Q: The target is a PilZ domain-containing protein from Gammaproteobacteria.

Target sequence: MTIEKRYNRRIPITFDVQIIHRNRCITAQANGTSSTGISLRDKALTIPTGRFIEMSFNLGAHQWQVFGLVIWSTPEQIGIMFQFPQPELFETVFQLKSTLEKIRENRRAPIAAHSLPC

Starting minibinder sequence: SKIDVRQFYINFKQIAIEEGLSPSETRKKIKEFLKEMKPDIEEIKKEAQGNPELMKEYEEINKSYEEIVKEVQ

Modelled complex:
């Protein structure tokens, strides 16, 4: 199993991520995260491996700002390794997934995370 | 600085061990990352011109980068 395949074993969750580079900001969509990394679904932009990126996003009641390195890139996904592990992010995602399951059981619309414009 | 090349290197080596990559495969992959990092490091240097605080951050980043380049040769 390659690093690319193993690194895709994140908790599935969808939310918007602002990628910040040299005062430019683009919006990408995360489709999974762990304490050590995040995967983005790249619809219109390919980011090369080895690129430093800064990411900003909102999950739960918190705004996150995280540095990462692109470690793999395919037409379908981009895998990013965090500079420092983010255990609180993993806990937040786990709690959000539990809350969304309870809302679905009560037949309410799912609560999705929102991006902030740059 | 906020970018720490040595921290990324340590994290990648740990992931490579967990994935069962050979030392040779790991070294090749790190060399690829270092090649792709170089343009970003050069841009950090350009942005730091005329700003002593930013220049200090650049120097720390570049020092770590060069140390790792030597380690993987």
């Amino acid at each position: 199993m390659t690093i690319e395949k193993r690194y895709n074993r994140r908790i599935p969750i969808t939310f918007d991520v602002q990628i910040i580079h040299r005062n430019r900001c683009i919006t990408a969509q995360a489709n999974g995260t762990s304490s050590t990394g995040i995967s983005l679904r790249d619809k219109a932009l390919t980011i090369p491996t080895g690129r430093f990126i800064e990411m900003s996003f909102n999950l739960g009641a918190h705004q996150w700002q995280v540095f990462g390195l692109v470690i793999w890139s395919t037409p379908e996904q981009i895998g990013i390794m965090f500079q420092f592990p983010q255990p609180e992010l993993f806990e937040t995602v786990f709690q959000l997934k539990s809350t969304l399951e309870k809302i679905r059981e009560n037949r309410r619309a799912p609560i999705a995370a929102h991006s902030l414009p740059c | 600085s906020k970018i720490d090349v040595r921290q990324f290197y340590i994290n990648f080596k740990q992931i490579a061990i967990e994935e069962g990559l050979s030392p040779s495969e790991t070294r090749k992959k790190i060399k690829e990352f270092l090649k792709e990092m170089k343009p970003d490091i050069e841009e950090i240097k350009k942005e730091a011109q005329g700003n002593p605080e930013l220049m200090k951050e650049y120097e720390e980043i570049n020092k770590s980068y060069e140390e790792i380049v030597k380690e993987v040769q």

A: All structures and outcomes here are computed predictions, with no experimental measurements behind them.

Q: The first candidate is Q7L. In the binder's first helix, Q7 rests against the target's Q83 and F84. What does leucine do?

A: It is predicted to be strongly deleterious, and the starting sequence remains the working design. No reliable bound arrangement emerges. Glutamine's polar tip may suit this target loop better than a branched hydrocarbon does.

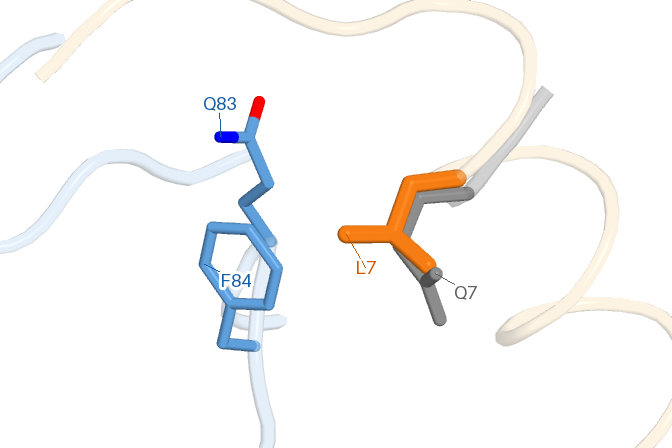
Q7L near target Q83 and F84, with the old side chain in gray, the new one in orange and target residues in blue. Dashes in these pictures mark polar contacts in a single prediction; the description keeps to bonds found in a majority of the models.

Q: What about I15R+E36K? Binder I15, in the first helix, contacts target I3 and M81, while E36, in the second, contacts target T49 and G50.

A: The pair is predicted to be beneficial and enters the working design. R15 only grazes target I71 and M81, K36 keeps T49, and binder F12 gains target L69. These contacts don't clearly explain the gain, and neither substitution can be credited alone.

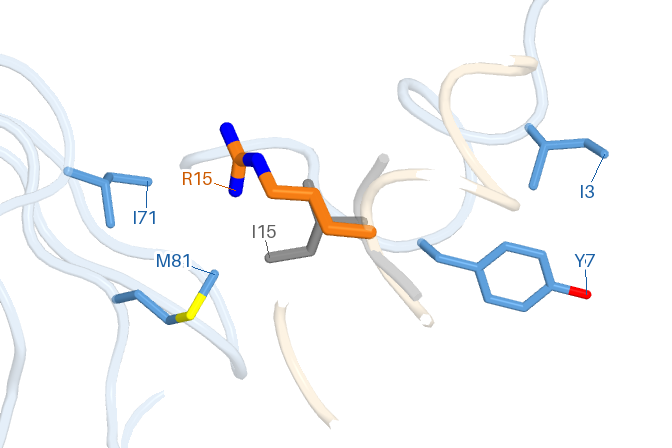
I15R with target I3, Y7, I71 and M81.

Q: Binder F33, in the second helix, lies against target T49 and I71. How does F33M fare?

A: The prediction is beneficial, so it is carried forward. M33 keeps those partners and adds target L69, which binder F12 gives up, while binder R15 settles against target I71. Flexible methionine probably follows this largely hydrophobic surface better than a rigid ring.

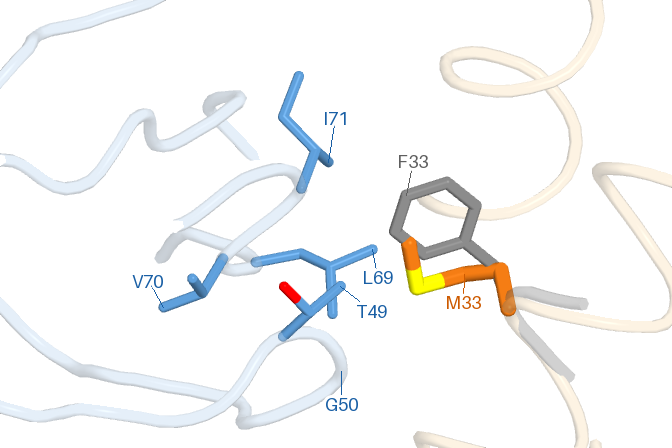
F33M with target T49, G50, L69, V70 and I71.

Q: In the binder's opening loop, K2 forms a backbone hydrogen bond with target Q83. What happens with K2P?

A: It is predicted to be neutral and is not kept. Proline preserves the bond, which suggests that the main chain matters more here than lysine's charge.

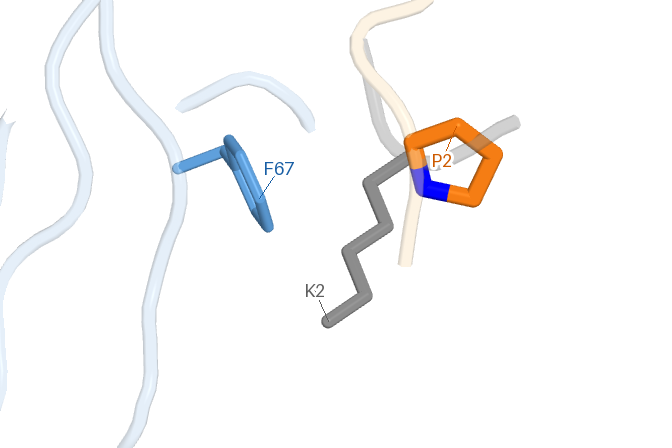
K2P beside target F67.

Q: F12Q+M37D changes both helices. Binder F12 touches target I71 and M81, and M37 touches target F52 and L69. What follows?

A: Together they are predicted to be severely deleterious, and both are discarded. The model finds no dependable complex. Polar and charged groups facing a hydrophobic patch probably give up water with little in return, though either substitution could be responsible.

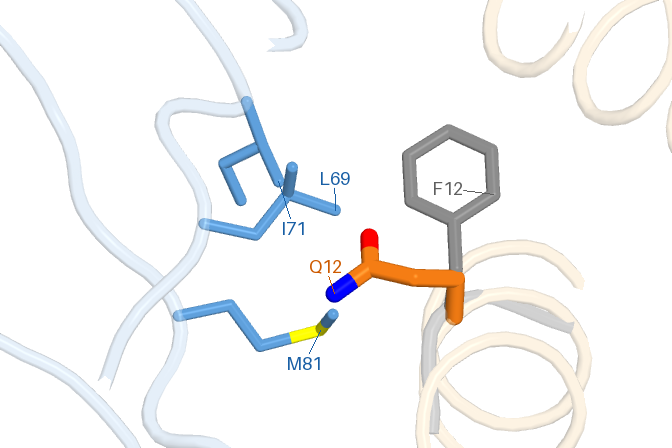
F12Q, overlaid on the earlier design's pose, with target L69, I71 and M81.

Q: Binder D40, in the second helix, sits against target R51 and F52, with a salt bridge to R51 and a hydrogen bond to F52's backbone. And D40W?

A: A strongly deleterious effect is predicted, so D40 stays. The binder has no convincing placement. Tryptophan removes the negative charge and adds considerable bulk, and either could upset this polar site.

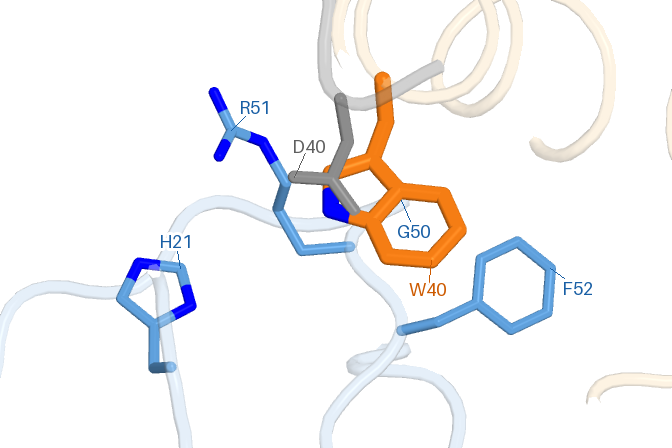
D40W with target H21, G50, R51 and F52.

Q: Binder K36 leans on target T49. What does K36I give?

A: It is predicted to be highly deleterious and is dropped. I36 touches target T49 and G50, but the first helix's contacts rearrange. Binder N11 loses target M81 and its hydrogen bond to Q83's backbone, and binder F12 loses target I71. New contacts with target T36, F82 and P85 apparently don't compensate. The position may prefer a long, polar side chain, like lysine or the original glutamate.

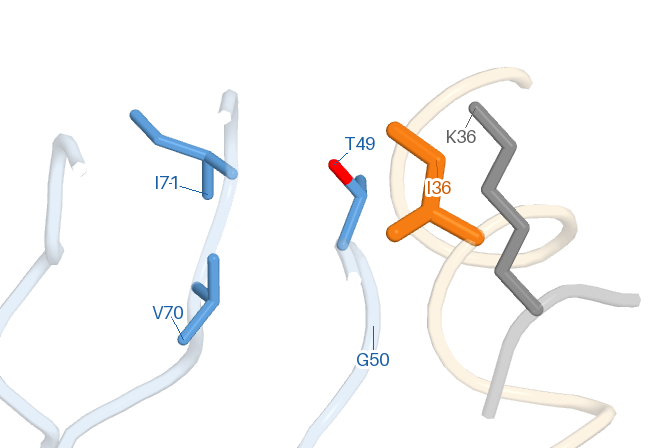
K36I with target T49, G50, V70 and I71.

Q: Binder D4, in the opening loop, makes a backbone hydrogen bond with target Q83. How about D4N?

A: This one is predicted to be neutral, leaving the working design unchanged. The similarly shaped asparagine retains the bond, so the charge seems dispensable.

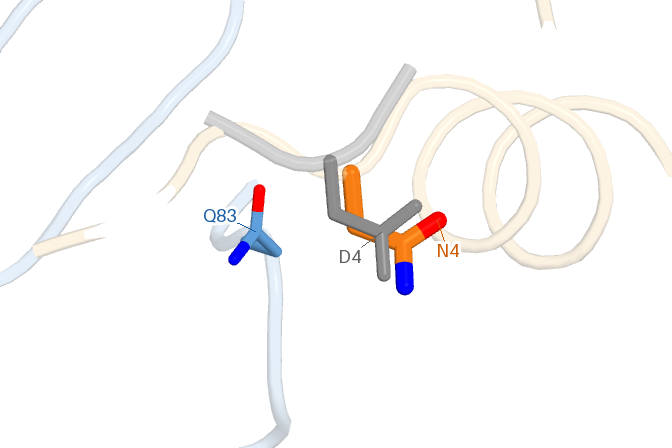
D4N beside target Q83.

Q: In the first helix, binder E19 just brushes target E4. What comes of E19M?

A: The predicted effect is neutral, and E19 remains. Methionine finds no lasting partner on the target, so it probably has little to bury at this edge.

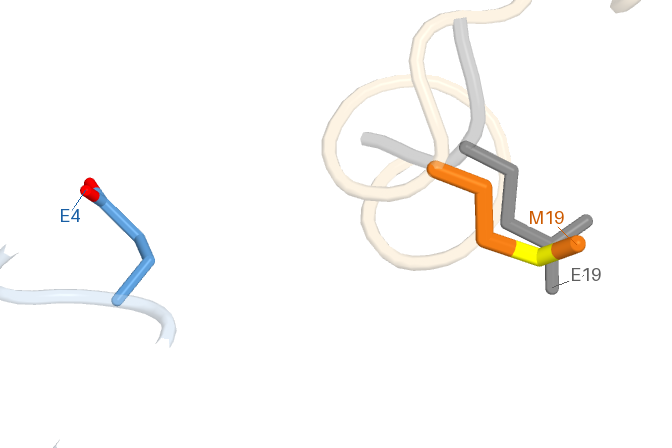
E19M near target E4.

Q: M37Q+E43D alters the second helix. Binder M37 contacts target F52 and L69, while E43 lies along target R22 in a salt bridge. What is the result?

A: The combination is predicted to be strongly deleterious and is set aside. Q37 keeps target F52, touches G50 and hydrogen bonds to its backbone, but loses L69. The shorter D43 hardly reaches target R22. Binder D40 and I41 both leave target F52, despite some new contacts from the first helix. Lost hydrophobic packing and the broken salt bridge could each contribute.

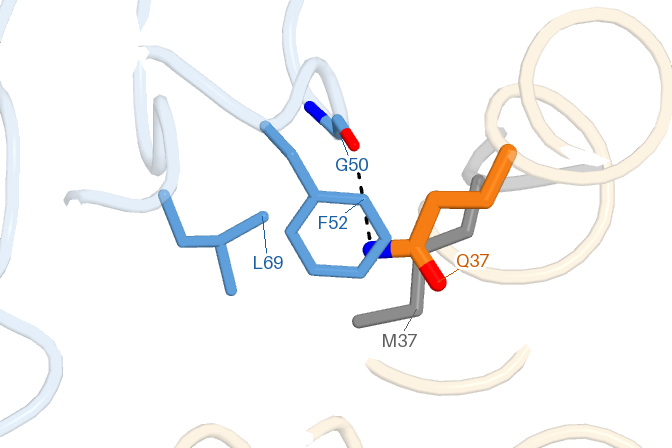
M37Q with target G50, F52 and L69.

Q: Binder I41, also in the second helix, rests on target F52. What does I41R do?

A: It is predicted to be deleterious, so isoleucine stays. Arginine makes no steady contact, and although binder M37 gains target G50, binder D40 loses its packing and backbone hydrogen bond with target F52. A compact hydrophobic side chain probably helps seat this stretch against the ring.

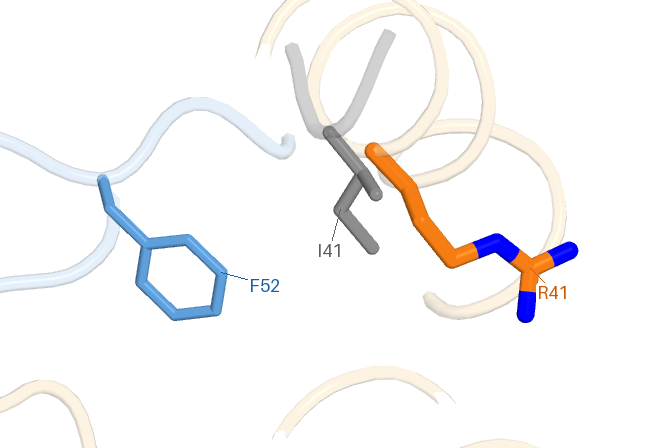
I41R beside target F52.

Q: What about I41W+E47Q? Binder I41 contacts target F52, and E47, further along that helix, lies against target R22 in a salt bridge.

A: The prediction is severely deleterious, and neither is retained. No trustworthy pose appears. Tryptophan may be too large, or the lost charge may matter, but this candidate cannot separate the two.

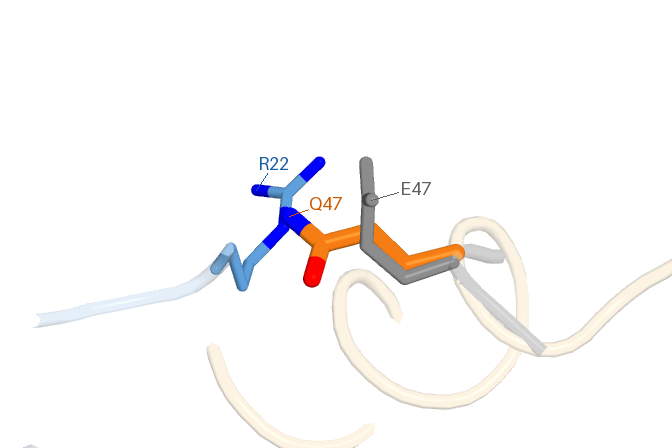
E47Q, overlaid on the earlier design's pose, with target R22.

Q: Binder E18, in the first helix, has no steady target contact. How does E18H do?

A: It comes out neutral in the prediction and is not adopted. Histidine only skims target E4, consistent with a position on the fringe of the interface.

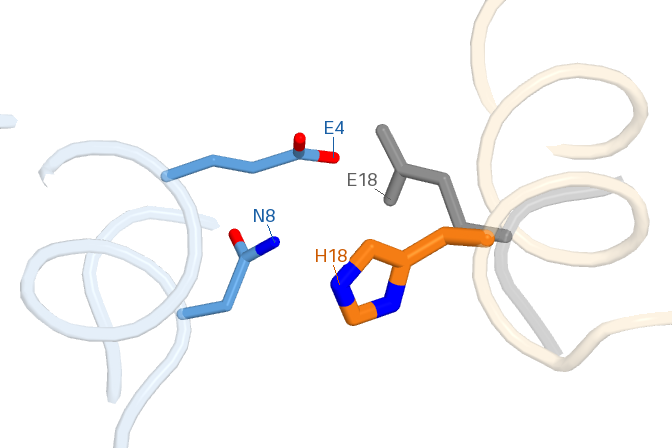
E18H near target E4 and N8.

Q: And E47Q alone, where binder E47 has that salt bridge with target R22?

A: By itself it is predicted to be neutral, and the working design keeps E47. Glutamine scarcely meets R22, so the bridge appears dispensable. That points to I41W as the main problem in the earlier pair, although a joint effect remains possible.

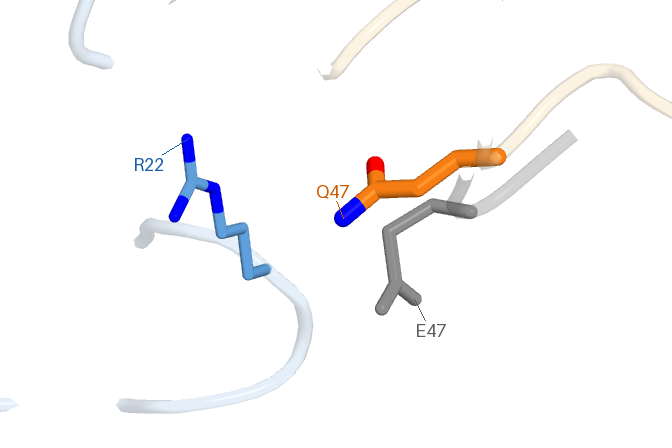
E47Q beside target R22.

Q: Binder F8, in the first helix, nestles among target F52, F67, G68, L69 and Q83. What happens with F8Y?

A: Tyrosine is predicted to be beneficial and joins the working design. It keeps most of that packing, trades target F67 for M81, and hydrogen bonds to target G68's backbone. Binder D40 also gains target H21. The added hydroxyl probably anchors the ring by satisfying a polar group within a hydrophobic patch.

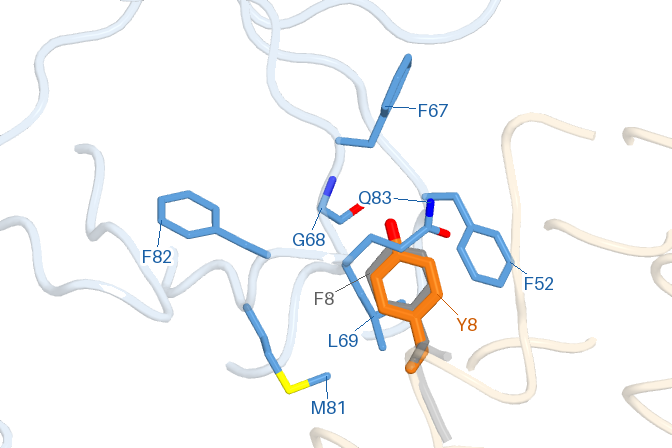
F8Y with target F52, F67, G68, L69, M81, F82 and Q83.

Q: Binder V5, in the first helix, lightly touches target F52, and E47 still pairs with target R22. What does V5A+E47R give?

A: They are predicted to be strongly deleterious together, and both are left out. No credible complex forms in the model. Placing arginine near target R22 could cause repulsion that uncharged glutamine avoids, but the smaller side chain at binder position 5 may also contribute.

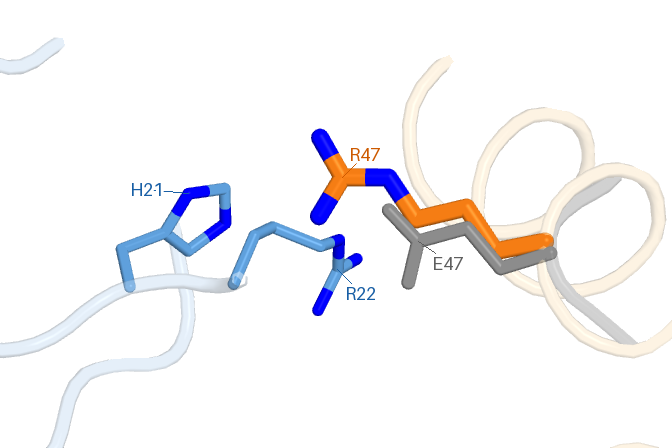
E47R, overlaid on the earlier design's pose, with target H21 and R22.

Q: Binder D40 now contacts target H21, R51 and F52, hydrogen bonds to H21 and F52's backbone, and forms a salt bridge with R22. What about D40E?

A: The substitution is predicted to be neutral, so D40 remains. Glutamate loses the hydrogen bonds, lies against target G50, R51 and F52, and pairs with R51, while binder E43 picks up target R22. Either acid seems able to find an arginine partner here.

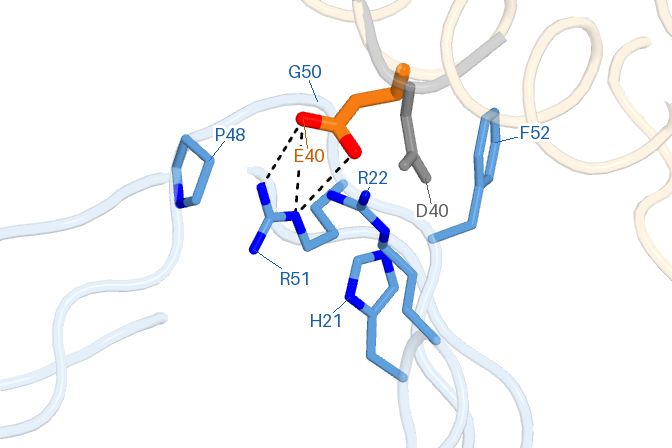
D40E with target H21, R22, P48, G50, R51 and F52.

Q: Which design is best overall?

A: The working design carrying F8Y+I15R+F33M+E36K is predicted to be far better than the start, with a confidently modelled interface.

Final sequence: SKIDVRQYYINFKQRAIEEGLSPSETRKKIKEMLKKMKPDIEEIKKEAQGNPELMKEYEEINKSYEEIVKEVQ

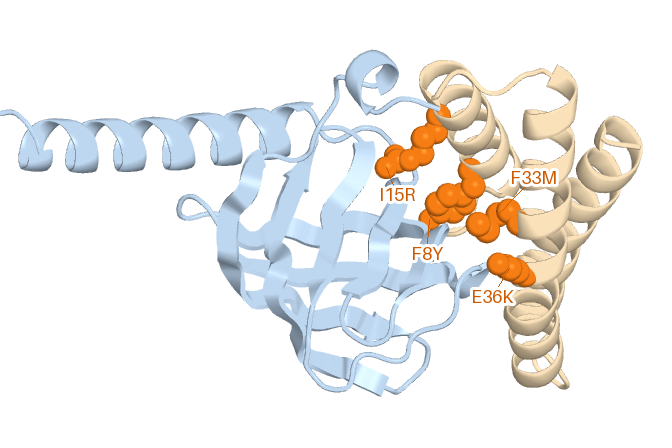
The final complex, with the target in pale blue, the binder in pale orange and side chains that differ from the start as orange spheres.

Q: What does this target want from a binder?

A: The predictions favor hydrophobic coverage of target F52, L69, I71 and M81. On the binder, that means tyrosine at 8, which also bonds to the target's backbone, flexible methionine at 33, and compact isoleucine at 41. F12 and M37 complete the patch, though the evidence for them comes from paired substitutions.

Around this core, the predictions favor polar contacts. Binder Q7 and N11 meet the target around F82 to F84, and binder positions 2 and 4 make backbone hydrogen bonds with target Q83. An acid at binder position 40 suits target R22 and R51, while R15 and K36 are supported as a pair. Binder positions 2, 4, 18 and 19 tolerate the substitutions tried, and 47 can lose its charge.

The predictions disfavor leucine at binder position 7, isoleucine at 36, tryptophan at 40, and arginine or probably tryptophan at 41. With less certainty, they also argue against polar replacements at 12 and 37 and a positive charge at 47.